Client: My target is the transcriptional regulator MraZ from Paracoccaceae: MIKRFRGEWTNKVDAKGRVSIPASFRRVLETCDPDWNESLFPSLVLVYGRKGSGCIEGYSIRSIQEVDDMISALPRYSKNREILERLLNSNSIQTQVDENGRIVLSSKLREMIGITGEALFAGMGEKFQIWNL

My starting minibinder is: SDEAERNYRRINGDISDFVEGAKENLAELKEAVKAGASPQEIARLAKIVGTLKFMLIFDMDVFGIEPGLLKKMRKLEKEAKAFLDKLAQ

Predicted structure:
Amino acid sequence: MIKRFRGEWTNKVDAKGRVSIPASFRRVLETCDPDWNESLFPSLVLVYGRKGSGCIEGYSIRSIQEVDDMISALPRYSKNREILERLLNSNSIQTQVDENGRIVLSSKLREMIGITGEALFAGMGEKFQIWNL
Amino acid sequence: SDEAERNYRRINGDISDFVEGAKENLAELKEAVKAGASPQEIARLAKIVGTLKFMLIFDMDVFGIEPGLLKKMRKLEKEAKAFLDKLAQ
């Protein structure tokens, strides 16, 4: 069972912001999506921060659930939990791989990381990163 | 845009607040151990201090965290881990 993102790939980003997810990353997303089956497309969560950072991160549904579980282990009303929940909630978006193996990077996200034509996908184990080139 | 800059400052402010709160939590735990507090109270405080590692779940490059603040976070996490490991012995 493939559960880890490994390797690097460069893929073109089209004018509408569509970019292919590397095939091996798609297999991880499928494996780590409890609602996925062969008639569906896998979901993922993109995490982003600030303009000019140069990258955003992609998490499988399983990986982001593990993050949520760790945060939920904190006392419900603690300030530390509130801060972590705000960071995650304010800086992430769930999206889905389409029938052609692509995701759409919104114009906001493309401007944020500076992507105009190509994106580098880098596997980081439990997550991957998307960088401008 | 002004929105992106405000978000950057908010994120760094939130992280700075987290670090300061975490310093206080670690100090509370250390004082409770020194004072001979109940095992139940020490366990409660230790659980809170143990959450410092969760700050490192997120790639700080993605959020654009100030290098000085990142260094403080990592130093504090190492200090907290060392103390928690000693308590577990």

Consultant: All structures and binding outcomes here are computed predictions, not laboratory measurements.

Client: The first mutant carries binder changes Phe54Tyr and Ile57Leu. Phe54 packs against target Met70 and Leu74, and Ile57 against Val67 and Met70. Does this undermine the starting design?

Consultant: No, it is predicted to keep pace, so the starting design remains the current lead. Both new side chains touch only target Met70, while binder Ala4 picks up target Lys51. This greasy patch seems to tolerate similar replacements.

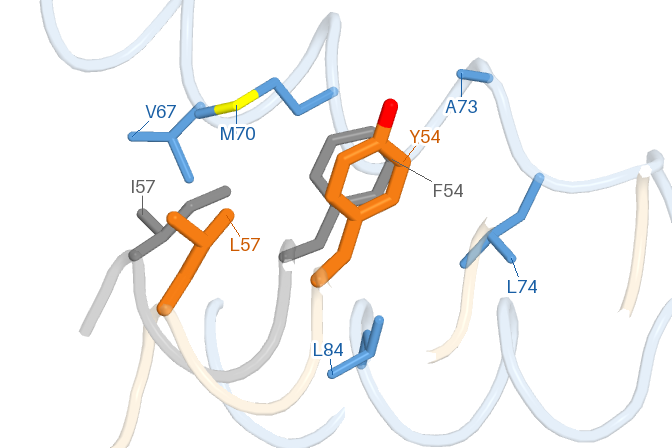
Phe54Tyr and Ile57Leu near target Val67, Met70 and Leu74, with old side chains gray, new ones orange and target residues blue. Throughout, dashed lines are the polar contacts of just the one model drawn; only those that persist from model to model count as bonds in the text.

Client: Tyr8 rests on target Arg50, which Gly64 only grazes. Would Tyr8Asn with Gly64Tyr hurt the binder's grip?

Consultant: No, the predicted grip improves, and both changes carry forward. Asn8 makes no lasting contact, but Tyr64 now lies against target Arg50. Aromatic rings stack well with arginine, and the loop may offer a better approach.

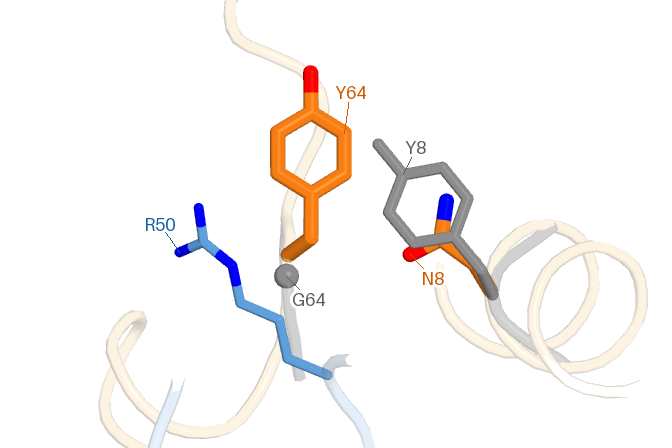
Tyr8Asn and Gly64Tyr beside target Arg50.

Client: Phe18 sits against target Asn80, Ile83 and Leu84, while Met60 brushes Arg50. Is Phe18Ile with Met60Glu likely to gain or lose affinity?

Consultant: It is predicted to lose affinity. Ile18 keeps those neighbours and adds a backbone hydrogen bond to target Asn80, while Glu60 finds no steady partner. Binder Asn7 loses its bond to target Asn91. Isoleucine may fill the site less well, though either change could be responsible.

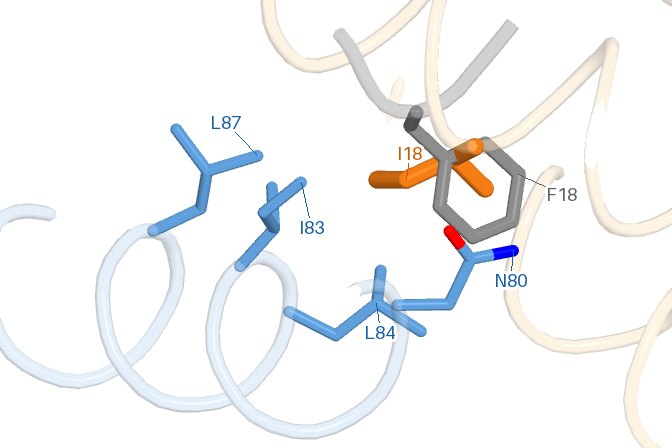
Phe18Ile near target Asn80, Ile83 and Leu84.

Client: Asp17 skims target Asn80 and Ile83, and loop residue Phe63 contacts target Gly49 and Asn91. Is Asp17Glu with Phe63Ile tighter or looser than the current lead?

Consultant: Much looser, by prediction, with no reliable bound arrangement. Losing the flat ring at 63 seems a likelier cause than lengthening a peripheral acid.

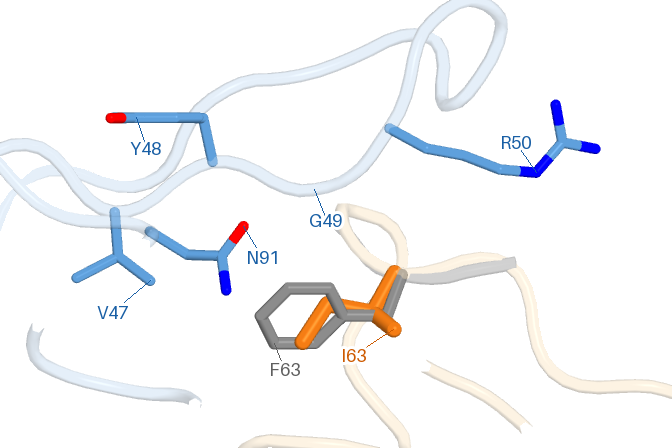
Phe63Ile near target Gly49 and Asn91.

Client: Met55 touches target Leu84, as Phe18 does. Which way does Phe18Ile with Met55Leu shift affinity?

Consultant: Predicted affinity drops steeply, and no convincing complex forms. Ile18 still docked when paired with Glu60, so branched leucine may fit worse than flexible methionine, at least in this combination.

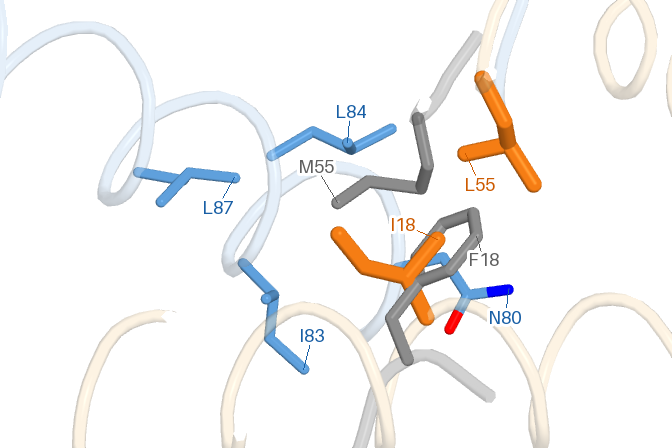
Phe18Ile and Met55Leu around target Ile83 and Leu84.

Client: Asp14 forms a salt bridge with target Arg86 and touches Leu87. Binder Lys47 hardly reaches target Ala73. Does Asp14Glu with Lys47Phe make a stronger partner?

Consultant: No, a far weaker one is predicted, with no trustworthy placement. Glutamate keeps the negative charge, which casts some suspicion on Phe47.

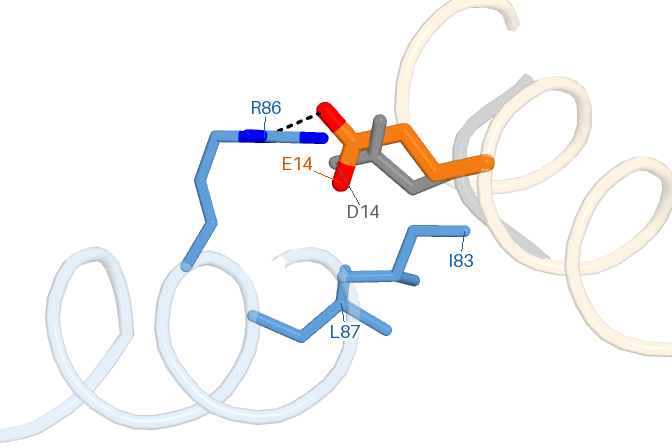
Asp14Glu near target Arg86 and Leu87.

Client: At those same positions, does Asp14Ser with Lys47Glu undermine the current lead?

Consultant: Yes, severely in the prediction, and docking is again uncertain. Serine cannot form the salt bridge to target Arg86, a plausible cost, but the charge reversal at 47 could also matter.

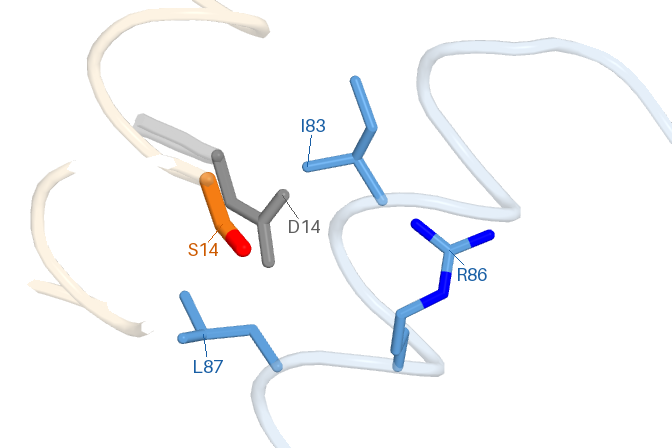
Asp14Ser near target Arg86 and Leu87.

Client: In the second helix, Thr51 meets target Leu74, and Phe54 now meets Met70, Ile71 and Leu84. Would Thr51Ile with Phe54Met hurt the grip?

Consultant: No, modelled binding improves, making this the current lead. Ile51 spans target Met70, Ala73 and Leu74, while Met54 keeps only Met70. Trading a hydroxyl for hydrocarbon probably suits this nonpolar surface, though the two contributions cannot be separated.

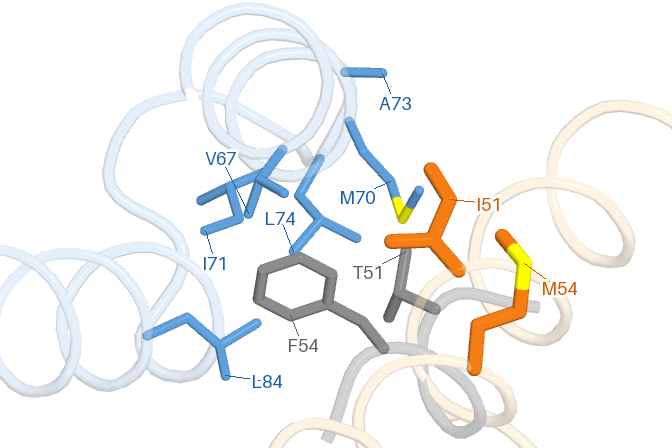
Thr51Ile and Phe54Met against target Met70, Ala73 and Leu74.

Client: Ile48 leans on target Pro75, and Phe63 on Gly49 and Asn91. Should Ile48Gly with Phe63Met gain or lose affinity?

Consultant: A large loss is expected, with no dependable binding position. Glycine removes the packing side chain and may loosen the helix, while methionine lacks the ring.

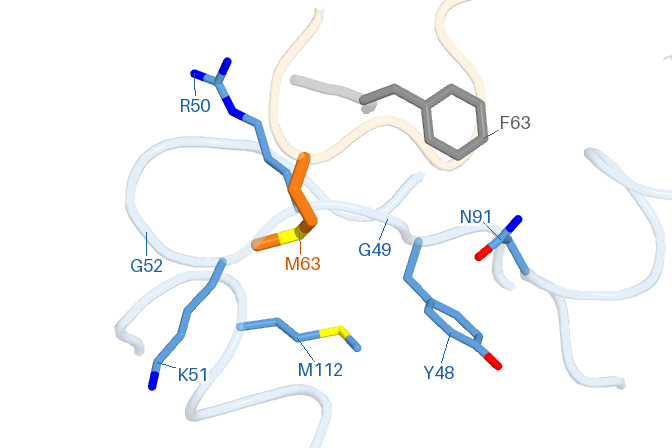
Phe63Met near target Gly49 and Asn91, with the mutant laid onto the earlier design's pose.

Client: Lys47 and Ile48 face target Ala73 and Pro75. Is Lys47Ile with Ile48Phe tighter or looser?

Consultant: Far looser in the prediction, which finds no credible complex. A ring may crowd the proline, or the lysine may matter in ways its marginal contact does not explain.

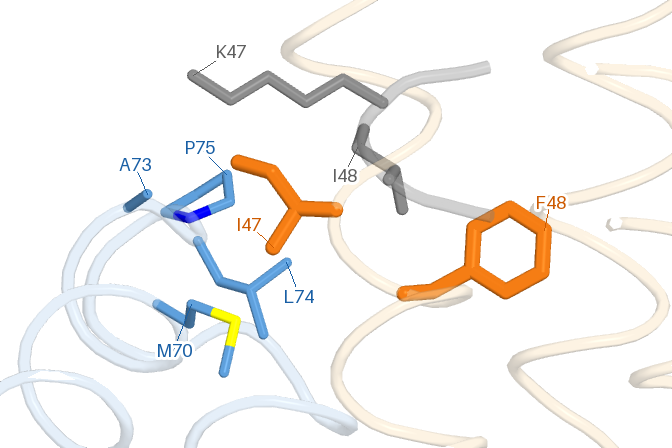
Lys47Ile and Ile48Phe near target Ala73 and Pro75.

Client: In the first helix, Ala4 touches target Lys51 and Asn7 just brushes Asn91. Where does Ala4Trp with Asn7Glu move affinity?

Consultant: Upward, by prediction, and both changes join the current lead. Trp4 reaches target Arg50, Lys51, Lys108 and Met112, and Glu7 forms a salt bridge with Arg50. A broad ring against long side chains and an acid beside positive charges both plausibly help.

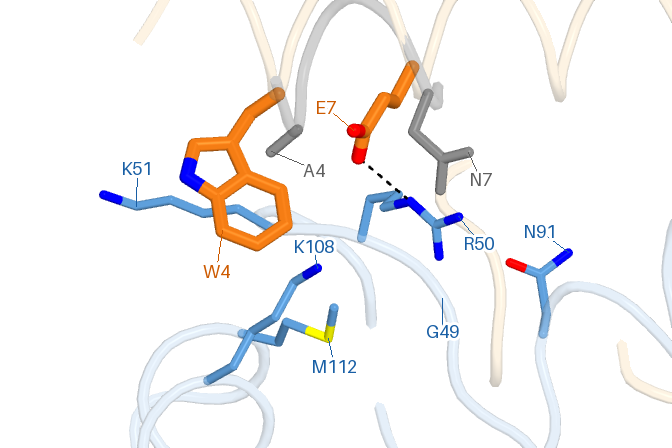
Ala4Trp and Asn7Glu among target Arg50, Lys51, Lys108 and Met112.

Client: Ile11 contacts target Arg50, and Lys47 still grazes Ala73. Does Ile11Tyr with Lys47Tyr make a stronger partner?

Consultant: No, predicted binding is much weaker. Tyr47 settles on target Ala73, but Tyr11 has no stable contact, and binder Asn8 loses a hydrogen bond to the backbone of target Lys51. Tyrosine may be too bulky at 11.

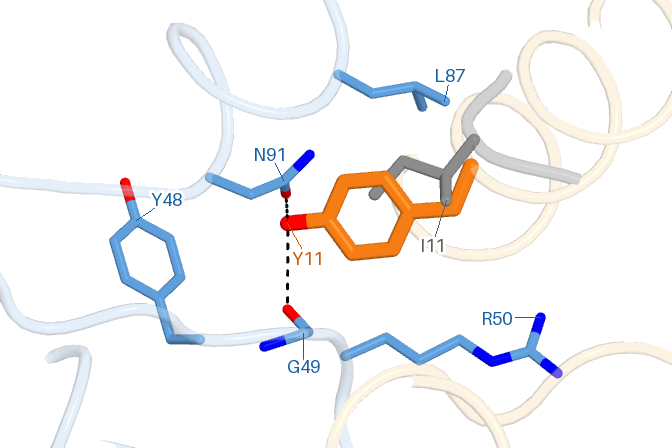
Ile11Tyr near target Arg50 and Leu87.

Client: Asp14 pairs with target Arg86, and Ile48 rests on Pro75. Does Asp14Pro with Ile48Leu undermine the current lead?

Consultant: Yes, the predicted loss is large. Leu48 keeps target Pro75, but Pro14 touches only Leu87. The binder shifts, and Glu7 loses its salt bridge too. Proline removes the charge and probably distorts the helix.

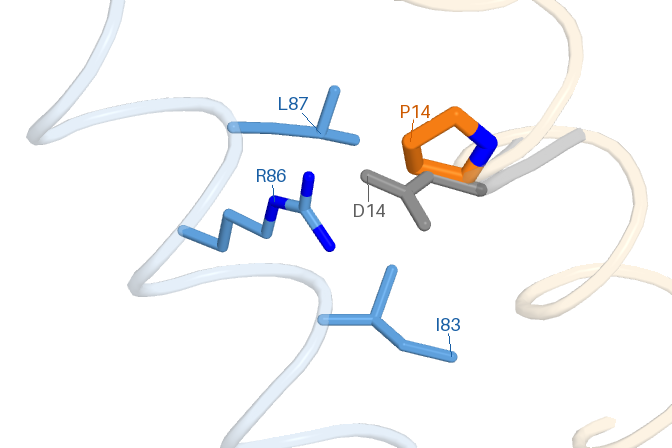
Asp14Pro near target Arg86 and Leu87.

Client: Phe18 covers target Asn80, Ile83 and Leu84, and Phe63 covers Gly49 and Asn91. Would Phe18Met with Phe63Met hurt the grip?

Consultant: Yes, modelled binding weakens greatly. Met18 lets go of target Asn80 and Met63 of Gly49, and binder Asp61 loses backbone bonds to target Gly54 and Cys55. Greasiness alone apparently cannot replace both rings.

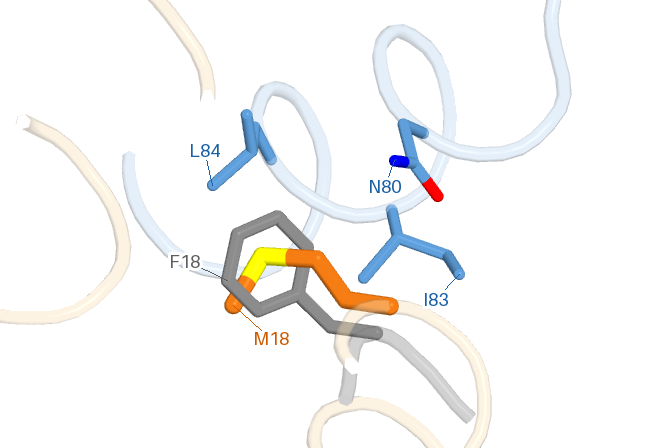
Phe18Met near target Asn80, Ile83 and Leu84.

Client: Asp61 hydrogen bonds to target Gly54, Cys55 and Gln129, touches Trp131 and sits near the like-charged Glu57. Val62 contacts target Val47, Tyr48 and Glu57, with a backbone bond to Ser53. Should Asp61Phe with Val62Leu gain or lose affinity?

Consultant: It is expected to lose affinity. Phe61 touches only target Cys55, while Leu62 meets Val47, Cys55 and Glu57. The hydrogen bonds disappear, probably outweighing any relief from charge repulsion.

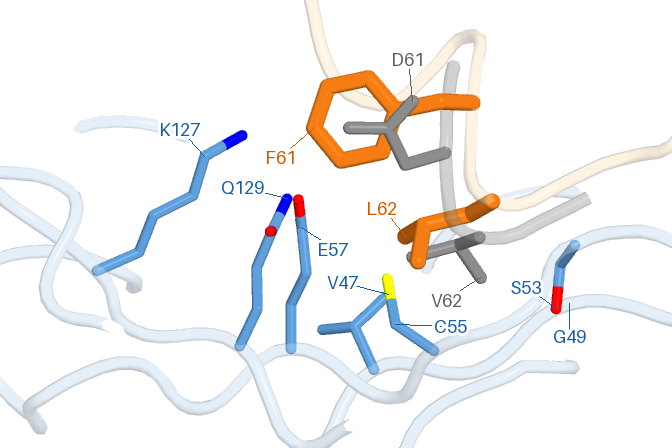
Val62Leu and Asp61Phe near target Val47, Cys55 and Glu57.

Client: Phe58 packs against target Tyr59 and Val67, and Asp14 against Leu87 while bridging to Arg86. Is Asp14Glu with Phe58Leu tighter or looser?

Consultant: Neither. Predicted affinity about matches the current lead, which stays. Glu14 preserves the salt bridge and Leu58 keeps target Val67. Either acid seems workable at 14, suggesting that Phe47 was the trouble in the earlier Glu14 mutant, although the background has changed.

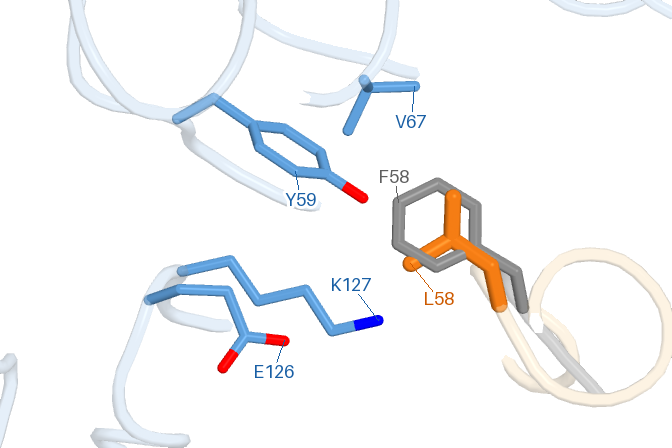
Phe58Leu near target Tyr59 and Val67.

Client: Ala22 lightly touches target Asn80, one of Phe18's partners. Which way does Phe18Leu with Ala22Pro shift affinity?

Consultant: Sharply downward in the prediction. Leu18 keeps the same neighbours and Pro22 remains marginal, so their contacts explain little. Proline may disrupt the helix, and leucine offers less surface than phenylalanine.

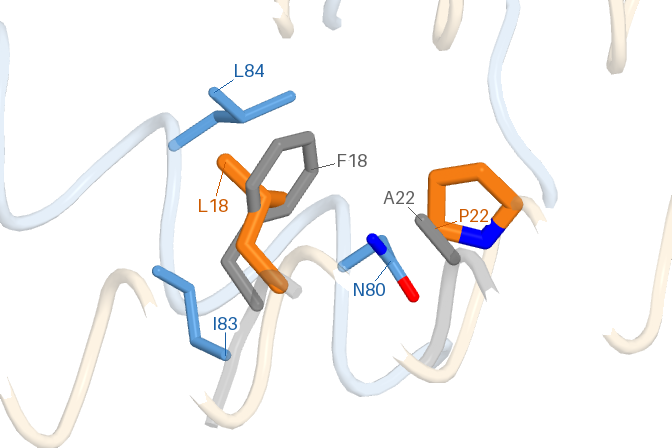
Phe18Leu and Ala22Pro near target Asn80, Ile83 and Leu84.

Client: Binder Asp59 bonds to target Tyr59 and Lys127 but lies near Glu57. Val62 contacts target Val47, Tyr48, Ser53 and Glu57. Does Asp59Leu with Val62Asn make a stronger partner?

Consultant: Yes, a stronger one is predicted, and it becomes the current lead. The binder repositions: Leu59 meets target Leu84, Asn62 touches Val47 and hydrogen bonds to Tyr59, and Glu7 switches its salt bridge to Lys51. The pair plausibly removes repulsion and adds nonpolar packing while keeping the tyrosine bonded.

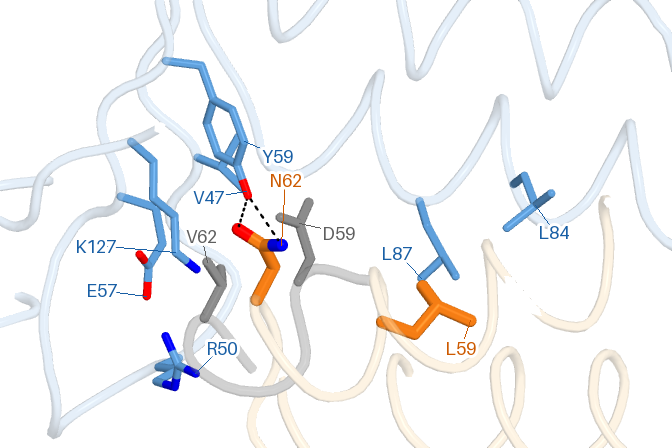
Val62Asn and Asp59Leu near target Val47, Tyr59 and Leu84, with the old binder laid onto the new pose.

Client: Phe18 still lies against target Asn80, Ile83 and Leu84, and Tyr64 now shares a backbone hydrogen bond with Gly49. Does Phe18Lys with Tyr64Leu undermine the current lead?

Consultant: Yes, predicted binding falls drastically, leaving no reliable arrangement. A charge is probably costly against those nonpolar residues, and losing Tyr64 may contribute.

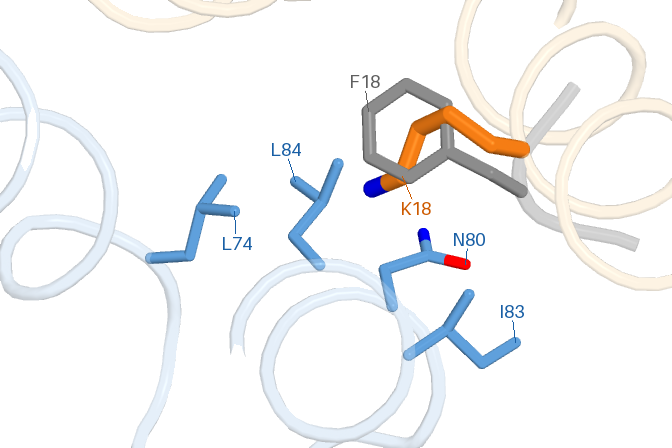
Phe18Lys near target Asn80, Ile83 and Leu84.

Client: Which design is best overall?

Consultant: The one combining Ala4Trp, Asn7Glu, Tyr8Asn, Thr51Ile, Phe54Met, Asp59Leu, Val62Asn and Gly64Tyr. It is predicted to bind far better than the start, with a confidently modelled interface. Its sequence is: SDEWERENRRINGDISDFVEGAKENLAELKEAVKAGASPQEIARLAKIVGILKMMLIFLMDNFYIEPGLLKKMRKLEKEAKAFLDKLAQ

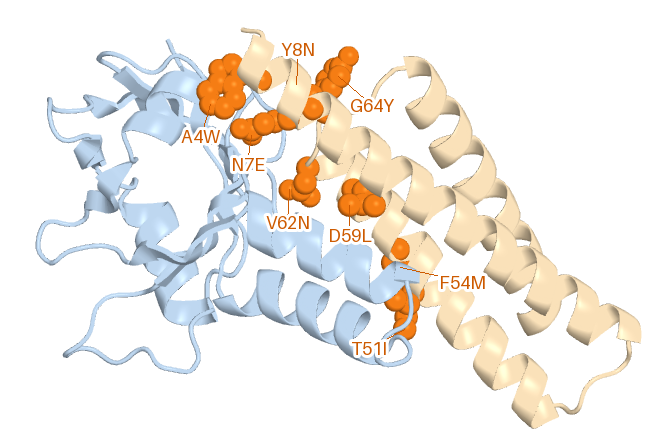
The final complex, with the target pale blue, the binder pale orange and side chains differing from the start as orange spheres.

Client: What does this target want from a binder?

Consultant: The predictions favor nonpolar binder residues Ile48, Ile51, Met54, Met55, Phe58 and Leu59 over the target surface that includes Val67, Met70, Leu74, Pro75 and Leu84. They also favor phenylalanine at binder position 18, against target Ile83 and Leu84, and at 63, against Gly49 and Asn91.

Around that core, they favor an acid at binder 14 for target Arg86, and Trp4, Glu7 and Ile11 around target Lys51. Polar Asn62 suits target Tyr59, while the backbones of binder Asp61 and Tyr64 bond to target Arg50 and Gly49.

They argue against proline or glycine at the helical positions tried, a bulky ring at 11 or 48, and replacing binder Phe18, Phe63 or Lys47, though contacts do not explain the lysine's role. Every mutant carries two changes, so each single-position preference remains an inference.